Mutations in a minibinder against a phage ABA sandwich domain-containing protein

The target was a phage ABA sandwich domain-containing protein from a Bacillota bacterium, or possibly one domain of it.

Target sequence: MTTEEILKLQPSAELDACVAEIVYNYSVIWLNTGLGFYPFIWEKEAQKDSNRYNKLVGGHWITGVTRNGEATEIYGTIVPKYSQVVDNAWEVENEMNTRGWKIHLHRFGEGFNCYFYHAEKIKTTACSFSTNIAGAISKASLLAALEIFAQT

Starting binder sequence: MIKKLEKILKRLKKAVKAIEEADDPSLEEIKKKVEERIKQVEKVIDQLKNDPENAPSKKDALGLYAQNQLMIAYVAHELPPGLASEVLFAVD

Folding the sequences together gives this model.
């Protein structure tokens, strides 16, 4: 996924799915909710009748239909609104902070600029922008996770 | 099957009530679609009870049940947190 593709993303379920996949390394599947297709985190190696515990926190068995029309059963949970709800974006910020990334967020025009700095790497990410603060944080977090740095 | 559909019907009705309590015009299309689904589930329950030869197959009824669980999860996901907890559940 390129810098340009990330920066063009808007607050959306698509951006939220990208955060789940790229920041958290979750697997994501899109299921028909009857109100549209929506992304769900799922655990590919989950087992129903095993002594092993499934690892996904908040996971439960879900039956749904994919975009290809295939019926499937997964151990999963709905993708949070990382780019649409500030509390969810703050969870992503906290995760990036535990990895050594320090957020820089400031108002710019009618929105927000966001980037991360990592003191140990001595690196600054490319800057994101969104009129939605959760969108700015989510896009900057993608840039950080992919190690897409500002050009000197 | 009928008992599963009746349980999901109750939760769909709770979802409509929570949408009404949110009083958010942006949720009106979602409310309308949930109300349509309620009517569909009621029809299927009636068919299974009173006209089983013309009722949906087990596969189709299970598909409806599963999709309605996903619909409820999506509605809860779109609601404010206080109201989402009233609708949110899951899948038992």
């Amino acid at each position: 996924m390129t810098t340009e593709e990330i920066l063009k993303l808007q607050p959306s379920a698509e951006l939220d799915a990208c955060v789940a996949e790229i920041v958290y390394n979750y697997s994501v599947i899109w299921l028909n909710t009857g109100l549209g297709f929506y992304p769900f985190i799922w655990e590919k190696e989950a087992q129903k009748d095993s002594n092993r515990y499934n690892k996904l926190v908040g996971g439960h068995w879900i039956t749904g239909v994919t975009r290809n029309g295939e019926a499937t059963e997964i151990y999963g949970t709905i993708v949070p609104k990382y780019s649409q709800v500030v509390d969810n974006a703050w969870e992503v910020e906290n995760e990036m902070n535990t990895r050594g990334w320090k957020i820089h967020l400031h108002r710019f025009g009618e929105g927000f600029n966001c980037y991360f700095y990592h003191a140990e790497k001595i690196k600054t990410t490319a800057c994101s922008f969104s009129t939605n603060i959760a969108g700015a944080i989510s896009k900057a977090s993608l840039l950080a996770a992919l190690e897409i740095f500002a050009q000197t | 099957m009928i008992k599963k559909l009746e349980k999901i019907l109750k939760r769909l009705k709770k979802a409509v009530k929570a949408i009404e309590e949110a009083d958010d015009p942006s949720l009106e299309e979602i409310k309308k679609k949930v109300e349509e689904r309620i009517k569909q589930v009621e029809k299927v329950i009636d068919q299974l009870k009173n006209d089983p030869e013309n009722a949906p197959s087990k596969k189709d009824a299970l598909g409806l049940y599963a999709q309605n669980q996903l619909m409820i999860a999506y509605v809860a996901h779109e609601l404010p947190p206080g109201l989402a907890s009233e609708v949110l559940f899951a899948v038992d």

All structures and outcomes given here are a model's predictions, plausible but never checked by experiment.

1. The binder mutation H77I was predicted to be very harmful. In the starting design, H77, on the third helix, hydrogen-bonded to target Y38 and the backbone of V79, and rested against Y38, I78, P80 and K81. Its own backbone also bonded to target K81. With isoleucine there, the model found no reliable binding arrangement. A branched hydrocarbon cannot replace the hydrogen bonds of a flat imidazole ring, which probably accounted for the loss. The starting design remained the parent sequence.

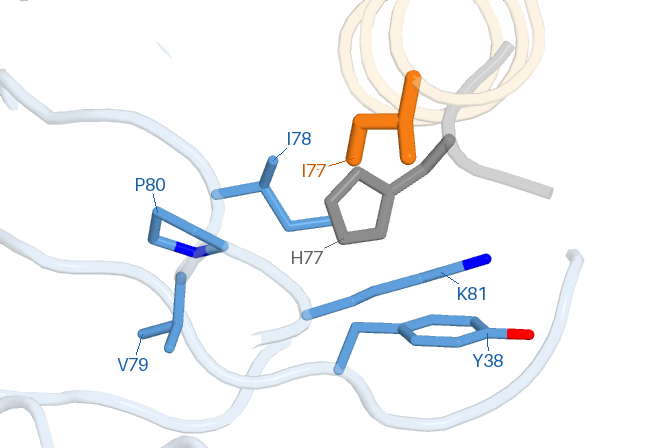
H77I beside target Y38, I78, V79, P80 and K81, with the old side chain in gray, the new one in orange and target residues in blue. Here and below, any dashes link polar atoms that lie close in one sampled model; the text goes by what most predictions agree on, which may be fewer bonds.

2. With Q67N and V87A together, predicted affinity increased. Q67, on the binder's third helix, had leaned on target G34, whereas asparagine hydrogen-bonded to the backbone of target N32. The shorter side chain may have held its amide at a better distance from that strand. Binder position 87, in a loop, had no lasting contact as either valine or alanine. The new bond was a plausible explanation, but neither mutation was tested alone. Both passed into the parent sequence.

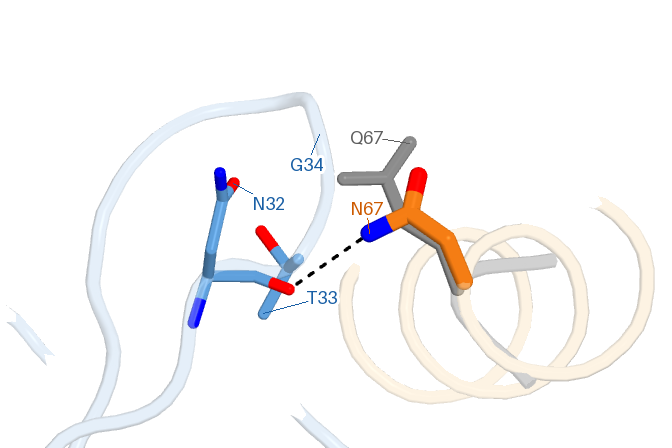
Q67N with target N32, T33 and G34.

3. E78Q made the binder much more likely to bind, by the model. Binder E78 had formed a salt bridge with target K81, and glutamine met the same lysine through a hydrogen bond. Elsewhere, binder V91 lost touch with target H60. These contacts did not explain so large a gain. One possibility was that the neutral amide kept a polar link while costing less than a carboxylate to draw out of water. Q78 was carried forward.

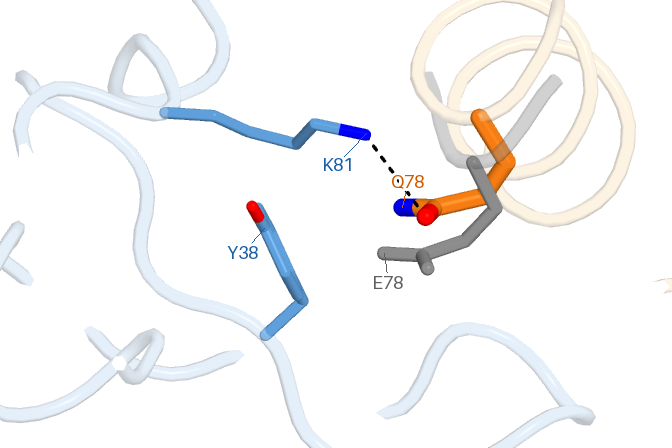
E78Q with target Y38 and K81.

4. The mutant carrying H77Q and A90L showed a large decrease in predicted affinity. The binder shifted on the target, and Q77 retained only the packing against target I78 and the backbone bond to K81. The side-chain hydrogen bonds to target Y38 and V79 were gone. Binder loop position 90 stayed out of regular contact. Glutamine can donate and accept hydrogen bonds, so the result suggested that the ring's shape also mattered, although A90L may have contributed. Neither mutation was kept.

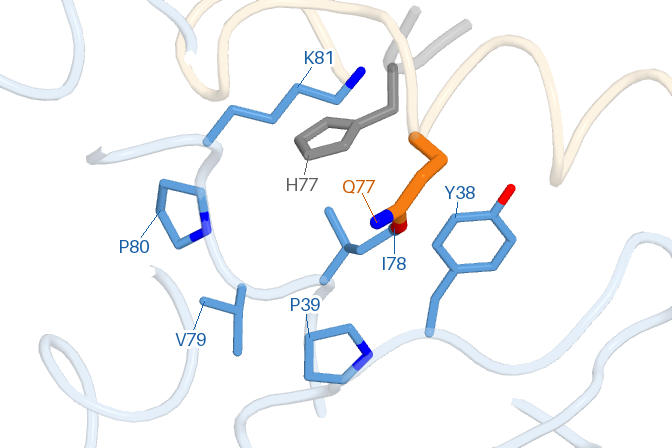
H77Q with target Y38, P39, I78, V79, P80 and K81.

5. Combining M71T with H77F was predicted to be severely harmful, and the model could not place the mutant with confidence. Binder M71 had covered target G34 and L35 while its backbone bonded to that of T33. Threonine is shorter and less comfortable in a helix, and phenylalanine offers a ring without histidine's hydrogen-bonding nitrogens. Either mutation could have been responsible, and the parent sequence stood.

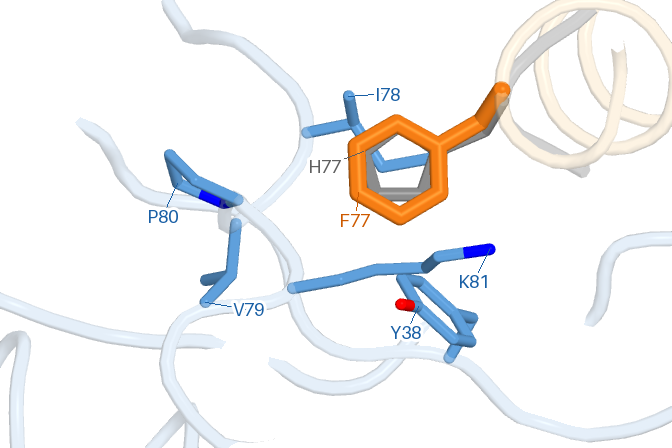
H77F with target Y38, I78, V79, P80 and K81, the mutant being overlaid on the pose of the parent sequence.

6. D60T paired with H77Q left the binder far less likely to bind, by the model. No dependable complex emerged. Binder D60 had made no persistent contact with the target, so losing the histidine's bonds was the simpler explanation, in line with mutant 4. An effect of threonine on the third helix could not be excluded. Both mutations were dropped.

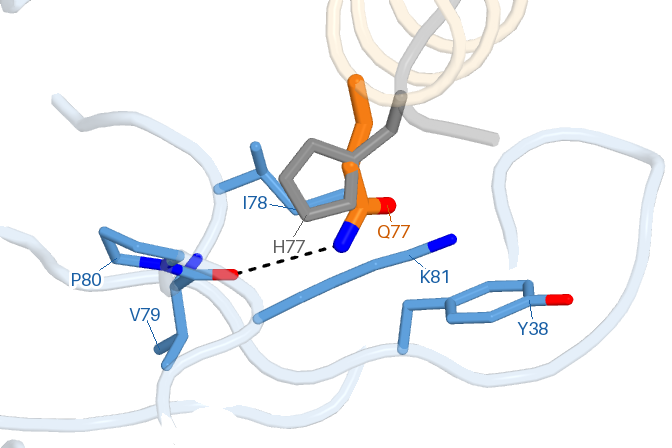
H77Q with target Y38, I78, V79, P80 and K81.

7. Predicted affinity decreased sharply with A73Q and Q78E. Binder A73 had only grazed target I78, and glutamine reached out to hydrogen-bond with target H60. Binder E78 restored the salt bridge to K81, while binder L70 lost its packing on target T33. The mutant thus fared worse despite attractive-looking polar contacts. Undoing the gain of mutant 3 probably played a part, and the separate effect of Q73 was unknown. The parent sequence was unchanged.

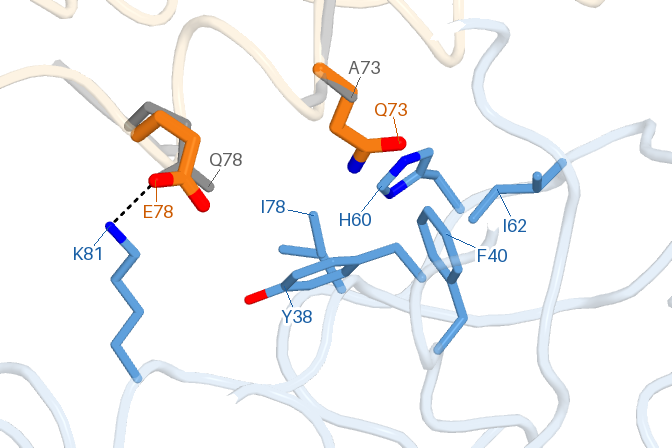
A73Q and Q78E with target Y38, F40, H60, I62, I78 and K81.

8. A66F with Y74F was predicted to be strongly harmful. Both phenylalanines kept the partners of the residues they replaced: target T63 for position 66, and target T33, L35 and Y38 for position 74. Binder F89 also came to rest on target H60. However, hydrogen bonds disappeared along the helix, between binder N67 and target N32, binder M71 and target T33, and binder H77 and target Y38. Extra bulk at 66 or the missing hydroxyl at 74 may have disturbed the seating of the helix. The mutant was set aside.

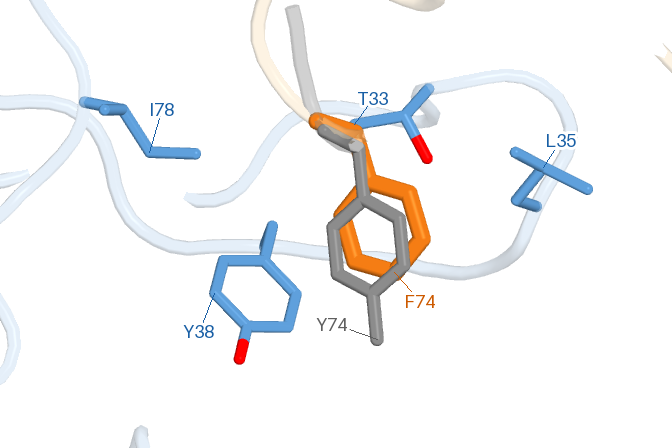
Y74F with target T33, L35, Y38 and I78.

9. After R37E and V75P, binding was much less likely, by the model, which settled on no convincing pose. Binder R37, on the second helix, had just brushed target G34, and binder V75 had just brushed target L35. Proline lacks the backbone NH that a helix needs and could have bent the third helix between Y74 and H77. The charge reversal at 37 might also have mattered. Neither mutation was retained.

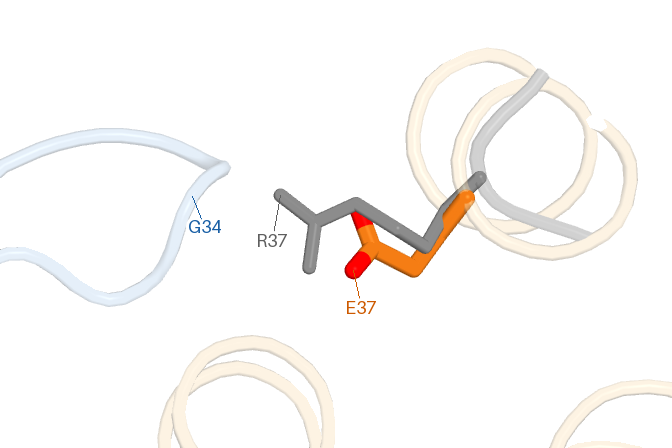
R37E near target G34, with the mutant overlaid on the pose of the parent sequence.

10. Y74F and Q78L together brought a steep decrease in predicted affinity. The model gave no trustworthy complex. Leucine could not reproduce the hydrogen bond from binder Q78 to target K81, and phenylalanine again removed the hydroxyl from the ring that had lain against target T33, L35 and Y38. The two effects could not be separated, and the parent sequence remained in place.

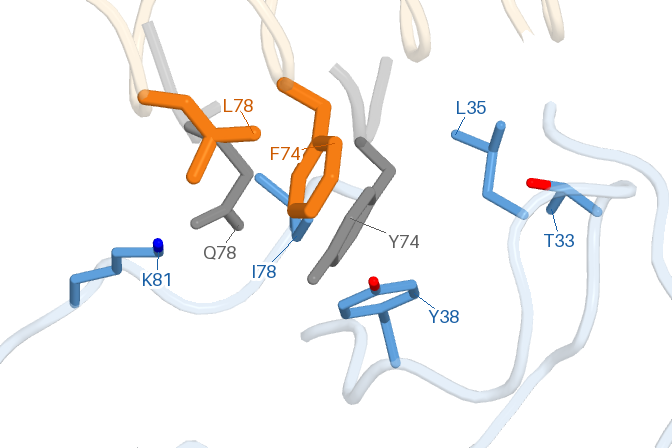
Y74F and Q78L with target T33, L35, Y38, I78 and K81.

11. The pair N68T and A73I was predicted to be helpful. Where alanine had scarcely reached target I78, isoleucine packed against both I78 and F40, extending the nonpolar contact made by binder L70. Position 68 had no stable target contact before or after. Filling space over these hydrophobic strand residues was a reasonable explanation, and the polar Q73 of mutant 7 had made no such contact, though A73I was never tested alone. This mutant became the parent sequence.

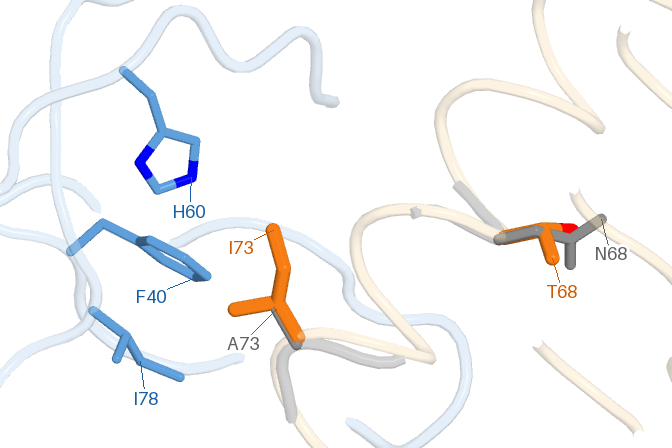
A73I and N68T with target F40, H60 and I78.

12. The model judged the Y74F and H77M mutant far less likely to bind. It could not be positioned reliably on the target. The replaced binder residues had both contacted target Y38, and methionine offered neither the ring nor the hydrogen-bonding nitrogens of H77. The result agreed with earlier losses at both positions without showing which mattered more. Both mutations were discarded.

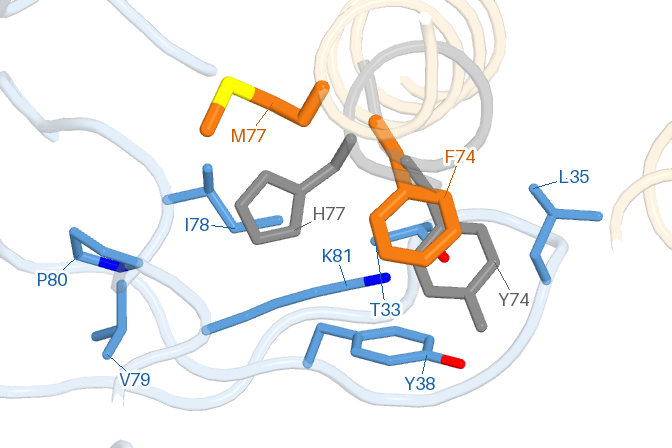
H77M and Y74F with target T33, L35, Y38, I78, V79, P80 and K81.

13. Predicted affinity decreased greatly when N67L accompanied H77I. Again no well-defined complex formed in the model. Leucine lacked the amide with which binder N67 had bonded to the backbone of target N32. Since H77I alone had produced a similar collapse in mutant 1, little could be learned about position 67. The parent sequence was kept.

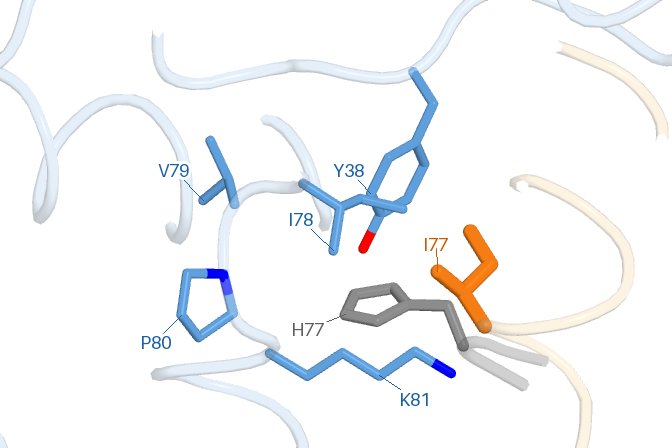
H77I with target Y38, I78, V79, P80 and K81.

14. A66V with Y74H was predicted to be harmful, though less drastically so. Binder H74 kept the tyrosine's packing partners and added a hydrogen bond to target T33, but V66 only skimmed target T63, G64 and V65. The binder moved, bringing its I30 onto target L35 and breaking the bonds from binder M71 to target T33 and from binder Q78 to target K81. The new contacts apparently did not repay that displacement, which either mutation could have caused. Neither was adopted.

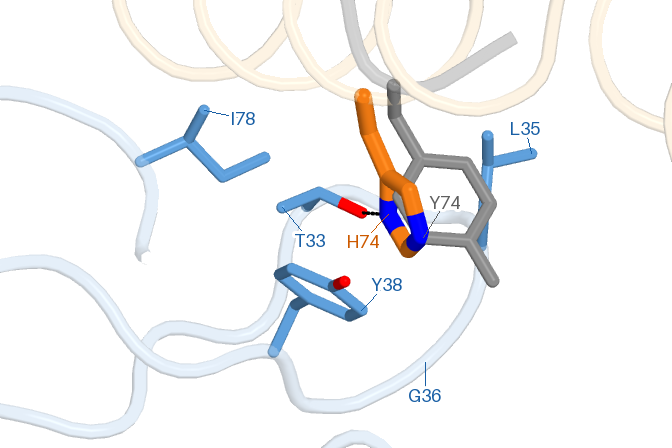
Y74H with target T33, L35, G36, Y38 and I78.

15. N67H and H77Q made binding considerably less likely, by the model, a large setback. Binder H67 lost the bond to the backbone of target N32 and lay only loosely near target T33 and V65. Binder Q77 still touched target I78 and K81 and bonded to the backbone of V79, but it no longer engaged Y38 or P80. Weakened anchoring at both positions probably contributed, and the parent sequence stayed as it was.

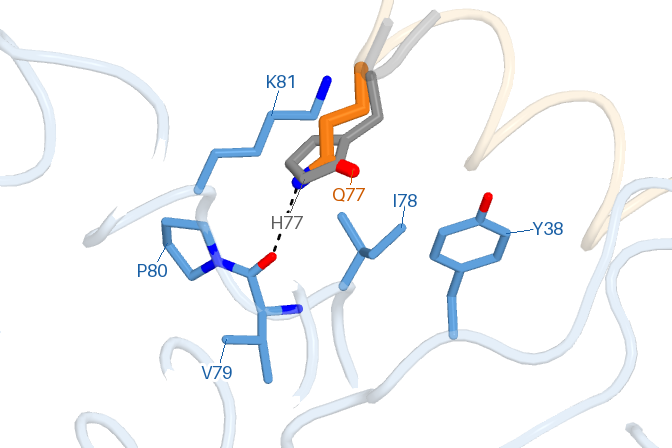
H77Q with target Y38, I78, V79, P80 and K81.

The best design overall was mutant 11, which carried Q67N, N68T, A73I, E78Q and V87A. Its predicted affinity was far above that of the starting design, and its interface was modelled with confidence, with binder V91 once again touching target H60.

Final binder sequence: MIKKLEKILKRLKKAVKAIEEADDPSLEEIKKKVEERIKQVEKVIDQLKNDPENAPSKKDALGLYANTQLMIIYVAHQLPPGLASEALFAVD

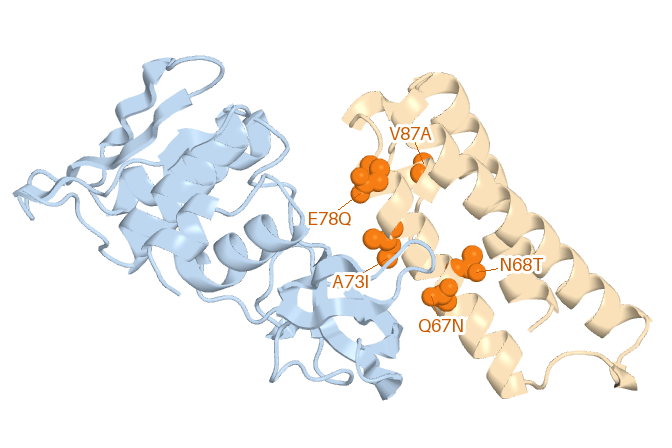
The whole final complex, with the target in pale blue, the binder in pale orange and side chains that differ from the start as orange spheres.

The predictions favored an unbroken third helix with a nonpolar center and well-placed polar groups on either side. At the center, binder L70 covered target L31, T33, F40 and I62, and I73 covered F40 and I78. Binder M71 and Y74, supported by K33, packed around the target loop from T33 to L35. Binder position 77 was best served by histidine, which bonded to target Y38 and the V79 backbone; every mutant lacking it fared much worse. Neutral amides were preferred at binder 78, facing target K81, and, less certainly, at 67, where asparagine reached the N32 backbone.

The predictions argued against replacing H77 or returning a negative charge to binder position 78. They also cautioned against enlarging A66, exchanging Y74, shortening M71, putting leucine at 78 or placing proline in the helix, although these were tested only alongside other mutations. An added hydrogen bond or salt bridge was no assurance of a better prediction when existing contacts were lost with it.